The target was cytochrome c from Alteromonadaceae, a member of a family of small heme proteins that carry electrons. The binder was a minibinder of 79 residues. All the structures and all the changes in binding described here came from a computational model, and none was observed in an experiment.

Target sequence: MKSFTQSLAKCTLVAALLGASSITVAAEMSVKQAKSAVEFRQSIFQLLKSNIGPLGAMAKGRIPMNEAVIETNAIRMEQLSFMITDYFKADTRGTGVKSGSLDKIWEDQAGFAQKAQDLSTASAALLATVKAKDTANYKSAIGAVGKTCKACHDDYKAD

Starting design: MIELSKEELEEKKEKYKEDFKGVNEPSGDFQNIFENIAKDIIKERGGDPDSEEEVDEYMDALYAAYREGKFVNLKDYQQ

This is the structural model for those sequences.
């Protein structure tokens, strides 16, 4: 019975193709995931730069303190910092996709997560400072946020 | 503090006039435009536009000129 034999061979072939498809999808996803992960990481840090820049200008006396901008940008930076560790979960080393990140991120994920947490904590403290209208501490609270950015860069960003 | 000439400021104001359109306040976009201007001037003067210290010095000078009314006025770009 050619139909029955062909049906059994088709079932066996489908199982093999499913296995091959799983391998192919995993390999293709790894490369696509690496490109996407690097792009999203870069986007998160660009948004962080955009939000901290005006605050740094205020702290350096370049522009007047603006409580509404401080409040808005502190909220944004806290939320962006929560996203950091999620977008660094995929290890993109060995995929050929260029990154400005050091291997230390994936060798010390707990330390990296702590740096992201430090940024969240500093951003929340800045928010509390501006909501309390504690004007004497605006500059130092902004400076504390900047320190967390530098500390992460010193440990985890390529020169 | 780095000293910027009137001629340099006018040239950068003209070169970057399109970048300032729609910028209503000293925001992240404003900061980014000033940073690009600083890097241009550093490069033109033979410095290192990737030096954070040099960029910071020129940013101080650009913002000082802005505060003193010697550079851009955002009201000129309201559209």
């Amino acid at each position: 019975m050619k139909s029955f034999t062909q049906s059994l061979a088709k079932c066996t072939l489908v199982a093999a193709l499913l296995g091959a498809s799983s391998i192919t999808v995993a390999a293709e996803m790894s490369v696509k995931q690496a490109k996407s992960a690097v792009e999203f990481r870069q986007s998160i840090f660009q948004l962080l730069k955009s939000n901290i820049g005006p605050l740094g200008a205020m702290a350096k006396g370049r522009i007047p303190m603006n409580e509404a901008v401080i409040e808005t940008n502190a909220i944004r930076m806290e939320q962006l910092s929560f996203m950091i560790t999620d977008y660094f979960k995929a290890d993109t080393r060995g995929t050929g996709v260029k990154s400005g990140s050091l291997d230390k991120i994936w060798e010390d994920q707990a330390g990296f997560a702590q740096k992201a947490q430090d940024l969240s904590t500093a951003s929340a403290a800045l928010l509390a400072t501006v909501k309390a209208k504690d004007t004497a501490n605006y500059k130092s609270a902004i400076g504390a946020v900047g320190k967390t950015c530098k500390a992460c860069h010193d440990d985890y960003k390529a020169d | 503090m780095i000293e910027l000439s009137k001629e340099e400021l006018e040239e950068k104001k003209e070169k970057y006039k399109e970048d300032f359109k729609g910028v209503n306040e000293p925001s992240g976009d404003f900061q980014n435009i000033f940073e690009n201007i600083a890097k241009d001037i550093i490069k033109e003067r033979g410095g290192d536009p990737d030096s954070e210290e040099e960029v910071d010095e020129y940013m101080d000078a650009l913002y000082a000129a802005y505060r003193e009314g010697k550079f851009v006025n955002l009201k000129d770009y309201q559209q």

The starting design laid its second and third helices against one patch of the target. That patch ran along a target helix from K49 to K60, through the loop from G61 to N66, and on to V69 in the next helix. It mixed positive charge (K49, K60, R62) with nonpolar surface (A57, M58, I63, P64, V69). From the binder's second helix, Q31 sat against target G53, and E35 formed a salt bridge with target K49. From the third helix, D56 formed salt bridges with target K60 and R62, and its backbone also hydrogen-bonded to R62. D60 paired with R62 as well, Y63 lay against R62 and I63, and the R67 side chain hydrogen-bonded to the backbone of R62. Each variant below was built on the running best, which at first was this design.

The first variant carried E35D, on the binder's second helix. Its predicted affinity was about the same as the starting design's, so the running best did not change. E35 had formed a salt bridge with target K49, whereas D35 held no lasting contact with the target. Aspartate has the same charge on a shorter side chain, which may be why it lost K49. The bridge itself seemed to add little.

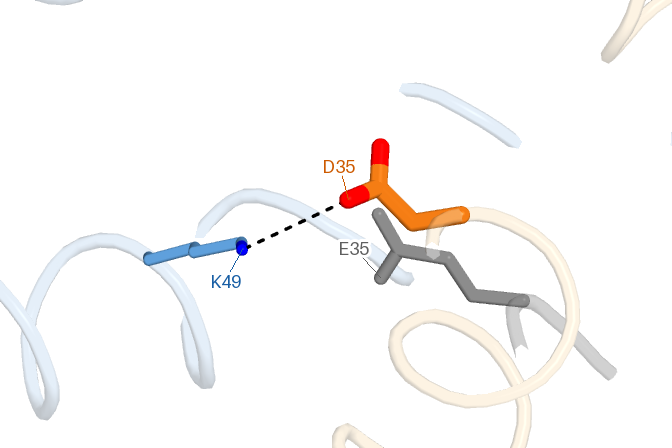
E35D, with the old side chain in gray, the new one in orange and target residue K49 in blue. These views use one predicted model apiece and draw its polar contacts as dashes; the text goes by what most predictions agree on, which may be fewer bonds.

Next came Q31R/N32P/E35K/D56E, three mutations on the second helix and one on the third. By the model, this variant was far less likely to bind, and the starting design remained the running best. Before the change, Q31 sat against target G53, N32 only grazed K49, E35 bridged to K49, and D56 held K60 and R62. The model gave no reliable placement for the variant, so its new contacts could not be read. One plausible contributor was E35K, which put a positive charge where a negative one had faced K49, but the four effects could not be separated.

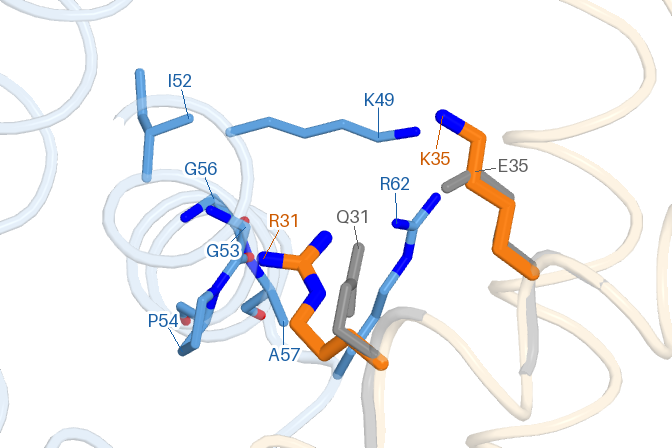
Q31R and E35K laid onto the earlier design's pose, with target residues including K49, G53 and R62.

D60L was tested alone on the third helix. Computed binding went down sharply, and the mutation was not kept. D60 had formed a salt bridge with target R62. Leucine has no charge to offer an arginine, which probably explains much of the loss, although the model was again unsure how the variant would sit.

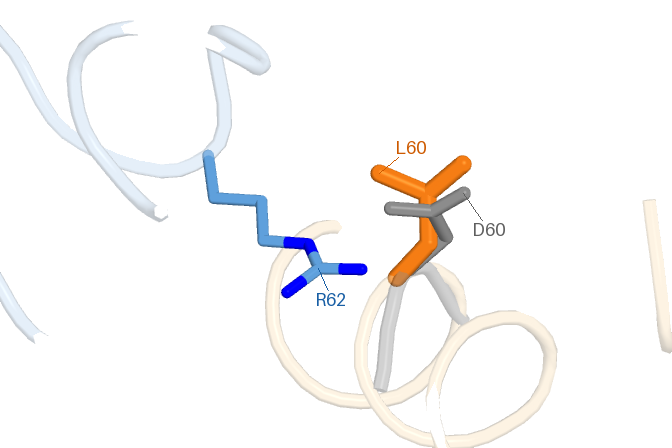
D60L laid onto the earlier design's pose, with target residue R62.

One position before D60, M59E replaced a nonpolar side chain with an acidic one. The variant was predicted to bind far more tightly, and it became the running best. M59 had made only slight contact with target R62, while E59 lay against R62 and formed a salt bridge with it. The likely reason is that a negative charge suits an arginine better than methionine does. The gain came even though R67 lost its hydrogen bond to the backbone of R62.

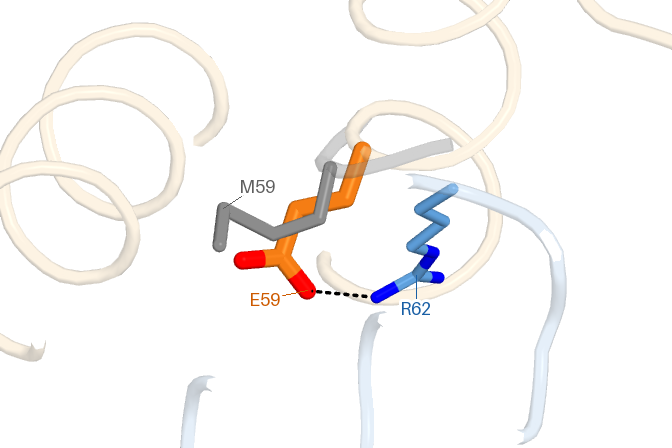
M59E, with target residue R62.

G28L followed, near the start of the second helix. Predicted binding was much weaker, so the M59E design stayed as the running best. G28 had lightly touched target S50 and P54, and L28 instead packed against K49 and S50. Elsewhere F30 gained contact with I63, and the Q31 side chain gained a hydrogen bond to the backbone of G53. Against that, E35 lost its salt bridge with K49, the D56 backbone lost its hydrogen bond to R62, and Y63 came away from I63. Perhaps the bulk of leucine shifted the binder enough to cost more than it earned.

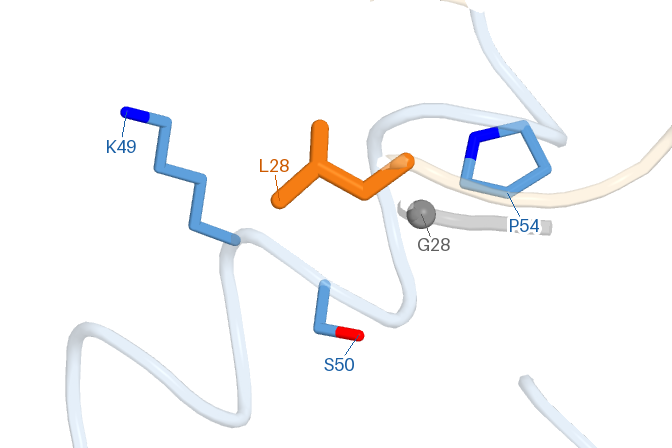
G28L, with target residues K49, S50 and P54.

S27G/E35Q/E59D/R67Y changed one loop residue and three helix residues. The model put its affinity far below that of the running best, which was kept. Beforehand, S27 brushed target P54, E35 bridged to K49, E59 held R62, and the R67 side chain hydrogen-bonded to the backbone of G61. No dependable pose emerged, so the new contacts were unknown. Three of the mutations altered polar or charged side chains that had been in use, but nothing here showed which one mattered.

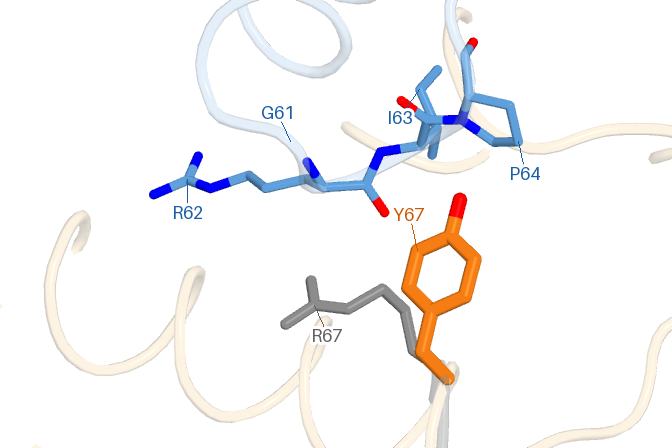
R67Y laid onto the earlier design's pose, with target residues G61, R62, I63 and P64.

G28Q/F30Y/Q31E/E59Q also spread its changes over the second and third helices. Computed binding again fell a long way, and the running best stood. In that design G28 lightly touched target S50 and P54, F30 grazed I63, Q31 sat against G53 and P54, and E59 paired with R62. The variant's placement was too uncertain to compare, so the contacts did not explain the result or point to any one mutation.

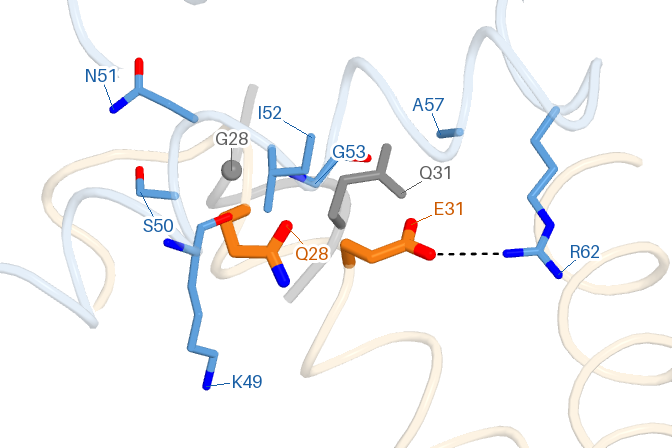
G28Q and Q31E, with target residues including K49, S50, G53 and A57.

The next variant, P26Y/G28L/D29N/Q79N, was more likely to bind, by the model. The improvement was plain, and this became the new running best. P26, in the loop before the second helix, had touched only target V69. Y26 packed against M58, I63, P64, N66 and V69, and its side chain hydrogen-bonded to the backbone of P64. L28 again lay against K49 and S50, while positions 29 and 79 had no lasting target contact before or after. F30 gained I63, Q31 gained a hydrogen bond to the backbone of G53, and R67 gained packing on R62. E35 lost its bridge to K49, and Y63 lost I63. The broad tyrosine ring was the likeliest source of the gain, because G28L alone had done badly, but the four mutations arrived together.

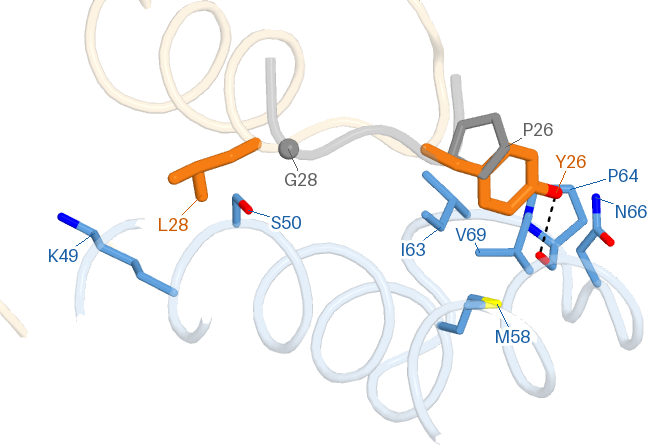
P26Y and G28L, with target residues including K49, S50, M58, I63, P64 and V69.

Y26R tested that loop position by itself. Predicted affinity decreased greatly, and Y26 was retained. The tyrosine had been covering M58, I63, P64, N66 and V69 on the target. A charged arginine was probably a poor match for a mostly nonpolar surface, though the model could not place this variant with confidence.

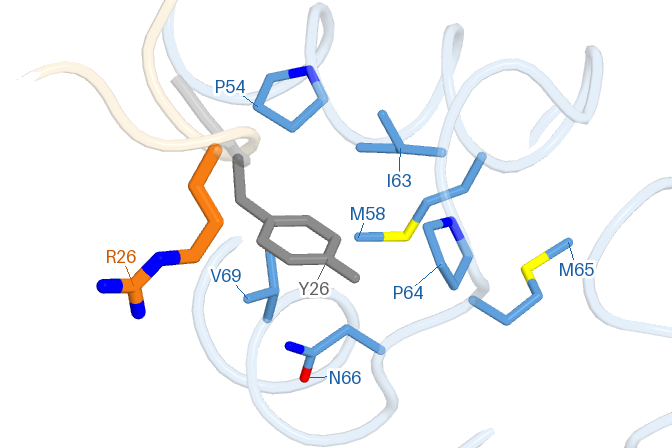
Y26R, with target residues including M58, I63, P64, N66 and V69.

E59Q took the charge off position 59. The variant was predicted to bind about as well as the running best, which was left unchanged. E59 had formed a salt bridge with target R62, and Q59 only grazed it. D56 and D60 still paired with R62, so the third acid may have become redundant in this design.

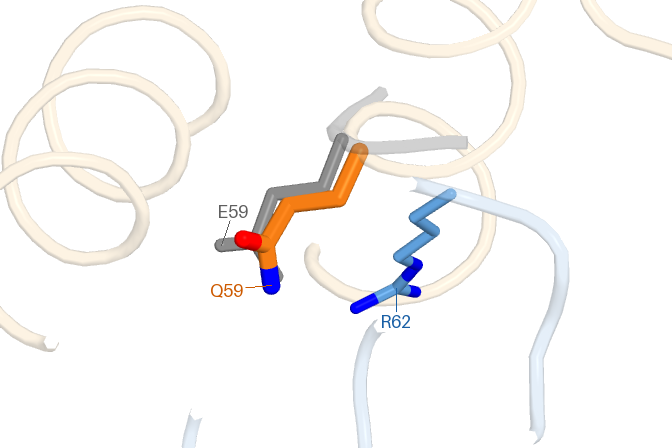
E59Q, with target residue R62.

R67Y, on the third helix, was then tried alone. Computed binding dropped heavily, and R67 was kept. The R67 side chain had hydrogen-bonded to the backbone of target G61 and I63 while packing on R62, I63 and P64. Y67 kept only the packing on P64, and F30 lost I63. Tyrosine probably could not replace the long, charged arginine and its several polar contacts.

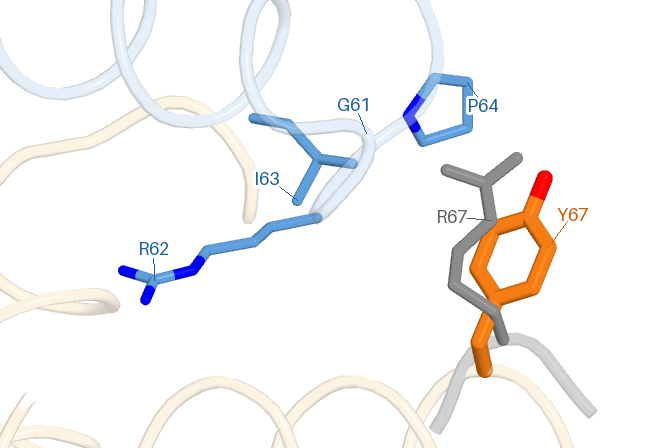
R67Y, with target residues G61, R62, I63 and P64.

E25D/Y26V/D56S/D60H changed two loop residues and two acids on the third helix. It was predicted to bind much more weakly, and none of it was carried forward. In the running best, E25 lay against target I63, Y26 covered its broad patch, D56 held K60 and R62, and D60 paired with R62. Serine and an uncharged histidine would both give up negative charge near those basic residues, a likely part of the loss. With no trustworthy pose, the shares could not be divided.

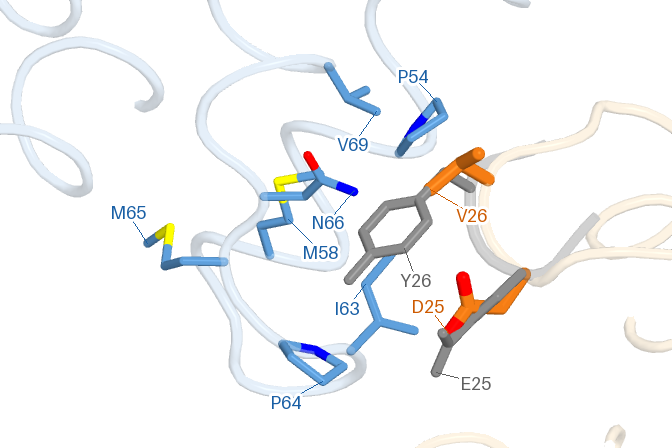
E25D and Y26V, with target residues including M58, I63, P64, N66 and V69.

L28G/D56E/Y63Q/R67L did give a readable pose. Even so, predicted binding was far weaker, and the running best held. G28 returned to light contact with target S50 and P54. E56 kept its salt bridge with K60 but lost R62, Q63 still packed on R62, and L67 barely reached R62. F30 lost I63, Q31 lost its hydrogen bond to the backbone of G53, and E59 lost its bridge to R62, while E35 regained K49. Leucine at 67 could not form the hydrogen bonds that arginine had made, a probable factor among several.

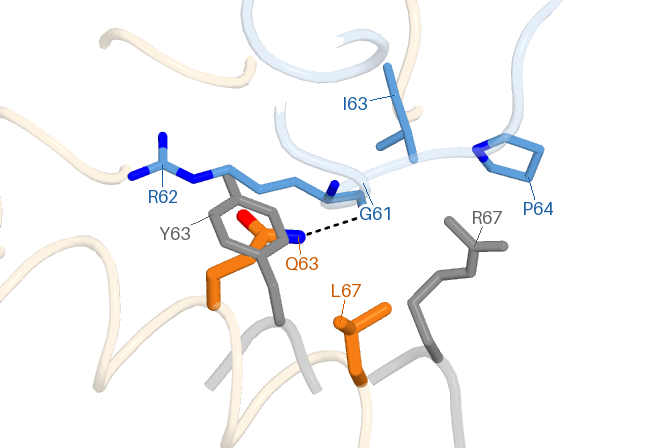
Y63Q and R67L, with target residues G61, R62, I63 and P64.

Q31D/E59M/A61V/R67K left predicted affinity about level, so the running best was not replaced. D31 still sat against target G53 but lost the hydrogen bond and the contact with A57. M59 only skimmed R62, and position 61 had no lasting target contact either way. K67 kept a side-chain hydrogen bond to the backbone of G61. L28 exchanged K49 for N51, F30 lost I63, and E35 regained its bridge to K49. Lysine keeps arginine's positive charge, which may be why this change at 67 was tolerated, although a gain elsewhere in the set could have hidden a cost.

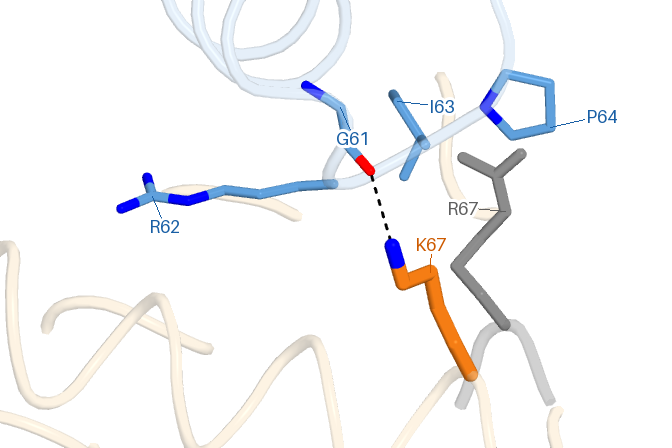
R67K, with target residues G61, R62, I63 and P64.

Y26F/L28I/D60Y/R67W changed four contact positions. By the model it was far less likely to bind, and the running best stayed. Y26 had covered its patch, L28 had packed on target K49 and S50, D60 had paired with R62, and R67 had held the G61 to P64 stretch. Tyrosine at 60 and tryptophan at 67 both removed charge, which may have contributed. The pose was unreliable, so no single mutation could be blamed.

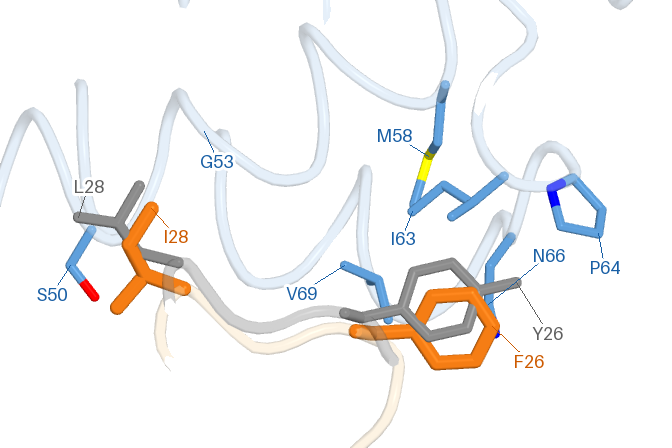
Y26F and L28I, with target residues including S50, G53, M58, I63 and V69.

Y26F isolated the tyrosine's hydroxyl group. Predicted binding was plainly weaker, though the fall was smaller than with Y26R, and the tyrosine stayed. F26 still packed on target M58, I63, N66 and V69, but lost both the packing on P64 and the hydrogen bond to its backbone. Phenylalanine keeps the ring without the hydroxyl, so that polar group probably accounted for the difference.

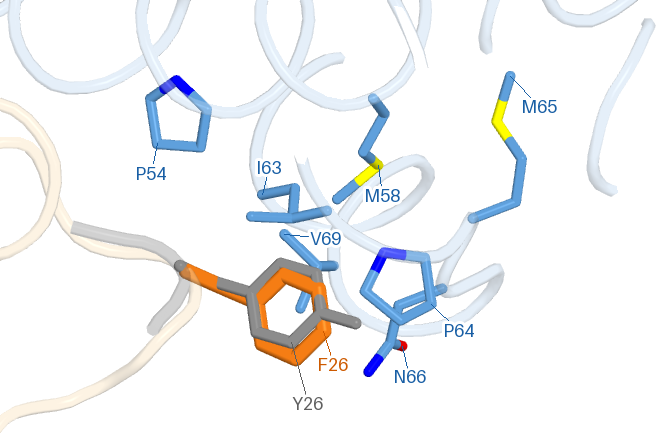
Y26F, with target residues including M58, I63, P64, N66 and V69.

E25D shortened the neighboring loop residue while keeping its charge. Predicted affinity decreased greatly, and E25 was kept. D25 still packed on target I63, as E25 had, and the only listed loss was F30's contact with I63. That loss had also occurred in Q31D/E59M/A61V/R67K, which held level, so the contacts did not fully explain the result.

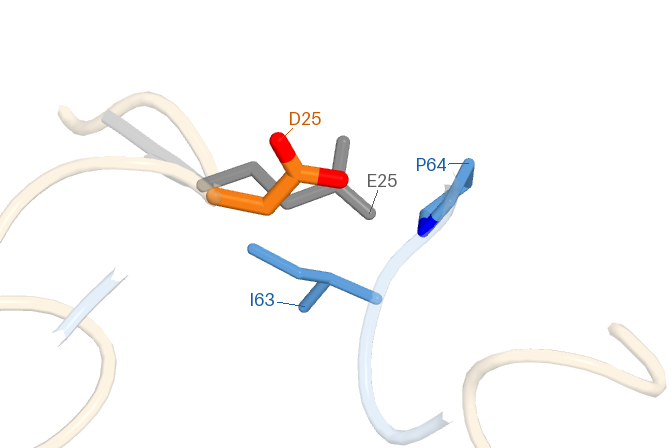
E25D, with target residues I63 and P64.

Y26E put a negative charge at the tyrosine's position. It was predicted to bind far more weakly than the running best, which was unchanged. E26 formed a hydrogen bond with target N66 and packed on V69, but lost M58, I63 and P64. Q31 gained P54 and Y63 gained I63, while L28 lost K49 and R67 lost R62. As with arginine, a charged side chain probably suited this largely nonpolar patch badly.

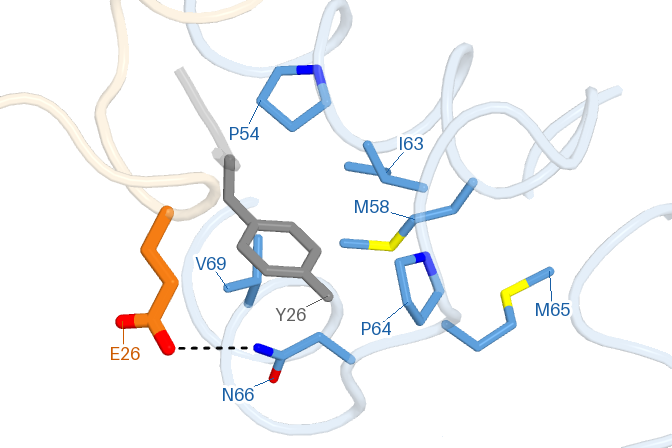
Y26E, with target residues including M58, I63, P64, N66 and V69.

The overall best was therefore the design carrying M59E and P26Y/G28L/D29N/Q79N, which was predicted to bind far more tightly than the starting design.

Final design: MIELSKEELEEKKEKYKEDFKGVNEYSLNFQNIFENIAKDIIKERGGDPDSEEEVDEYEDALYAAYREGKFVNLKDYQN

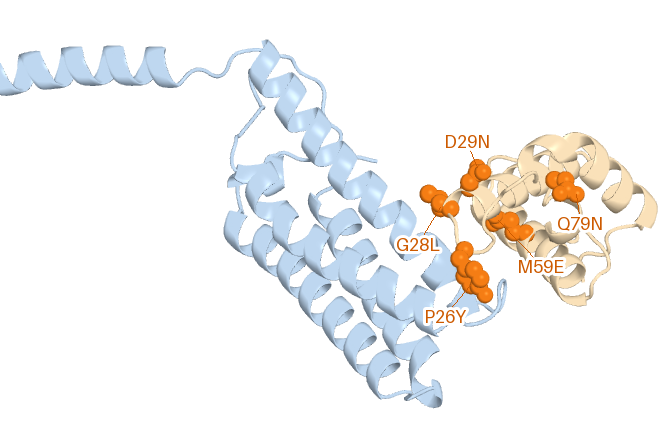
The whole final complex, with the target in pale blue, the binder in pale orange and the side chains that differ from the start as orange spheres.

Taken together, the predictions favored a binder that answers two features of this target: a nonpolar patch and a basic cluster beside it. For the patch around M58, I63, P64 and V69, they favored tyrosine at binder position 26, with both its ring and its hydroxyl. Arginine and glutamate there were costly, and phenylalanine kept only part of the benefit. Position 25 favored glutamate over the shorter aspartate, for reasons the contacts left unclear.

For the basic cluster at K60 and R62, the predictions favored acids on the third helix. Replacing D60 with leucine was costly. D56 looked useful too, but it was changed only alongside other residues. An acid at 59 helped the starting design greatly, yet glutamine served about as well later on. Position 67 favored a long, positively charged side chain that could reach the backbone of the G61 to I63 loop. Tyrosine failed there, lysine was tolerated within a group, and leucine and tryptophan appeared only in groups that did poorly.

The second helix gave softer guidance. Leucine at 28 did poorly alone but was part of a better set, so its value seemed to depend on its surroundings. The bridge from E35 to K49 looked dispensable. Above all, the predictions advised against placing charge on the nonpolar patch, or removing the acid at 60 or the long basic side chain at 67.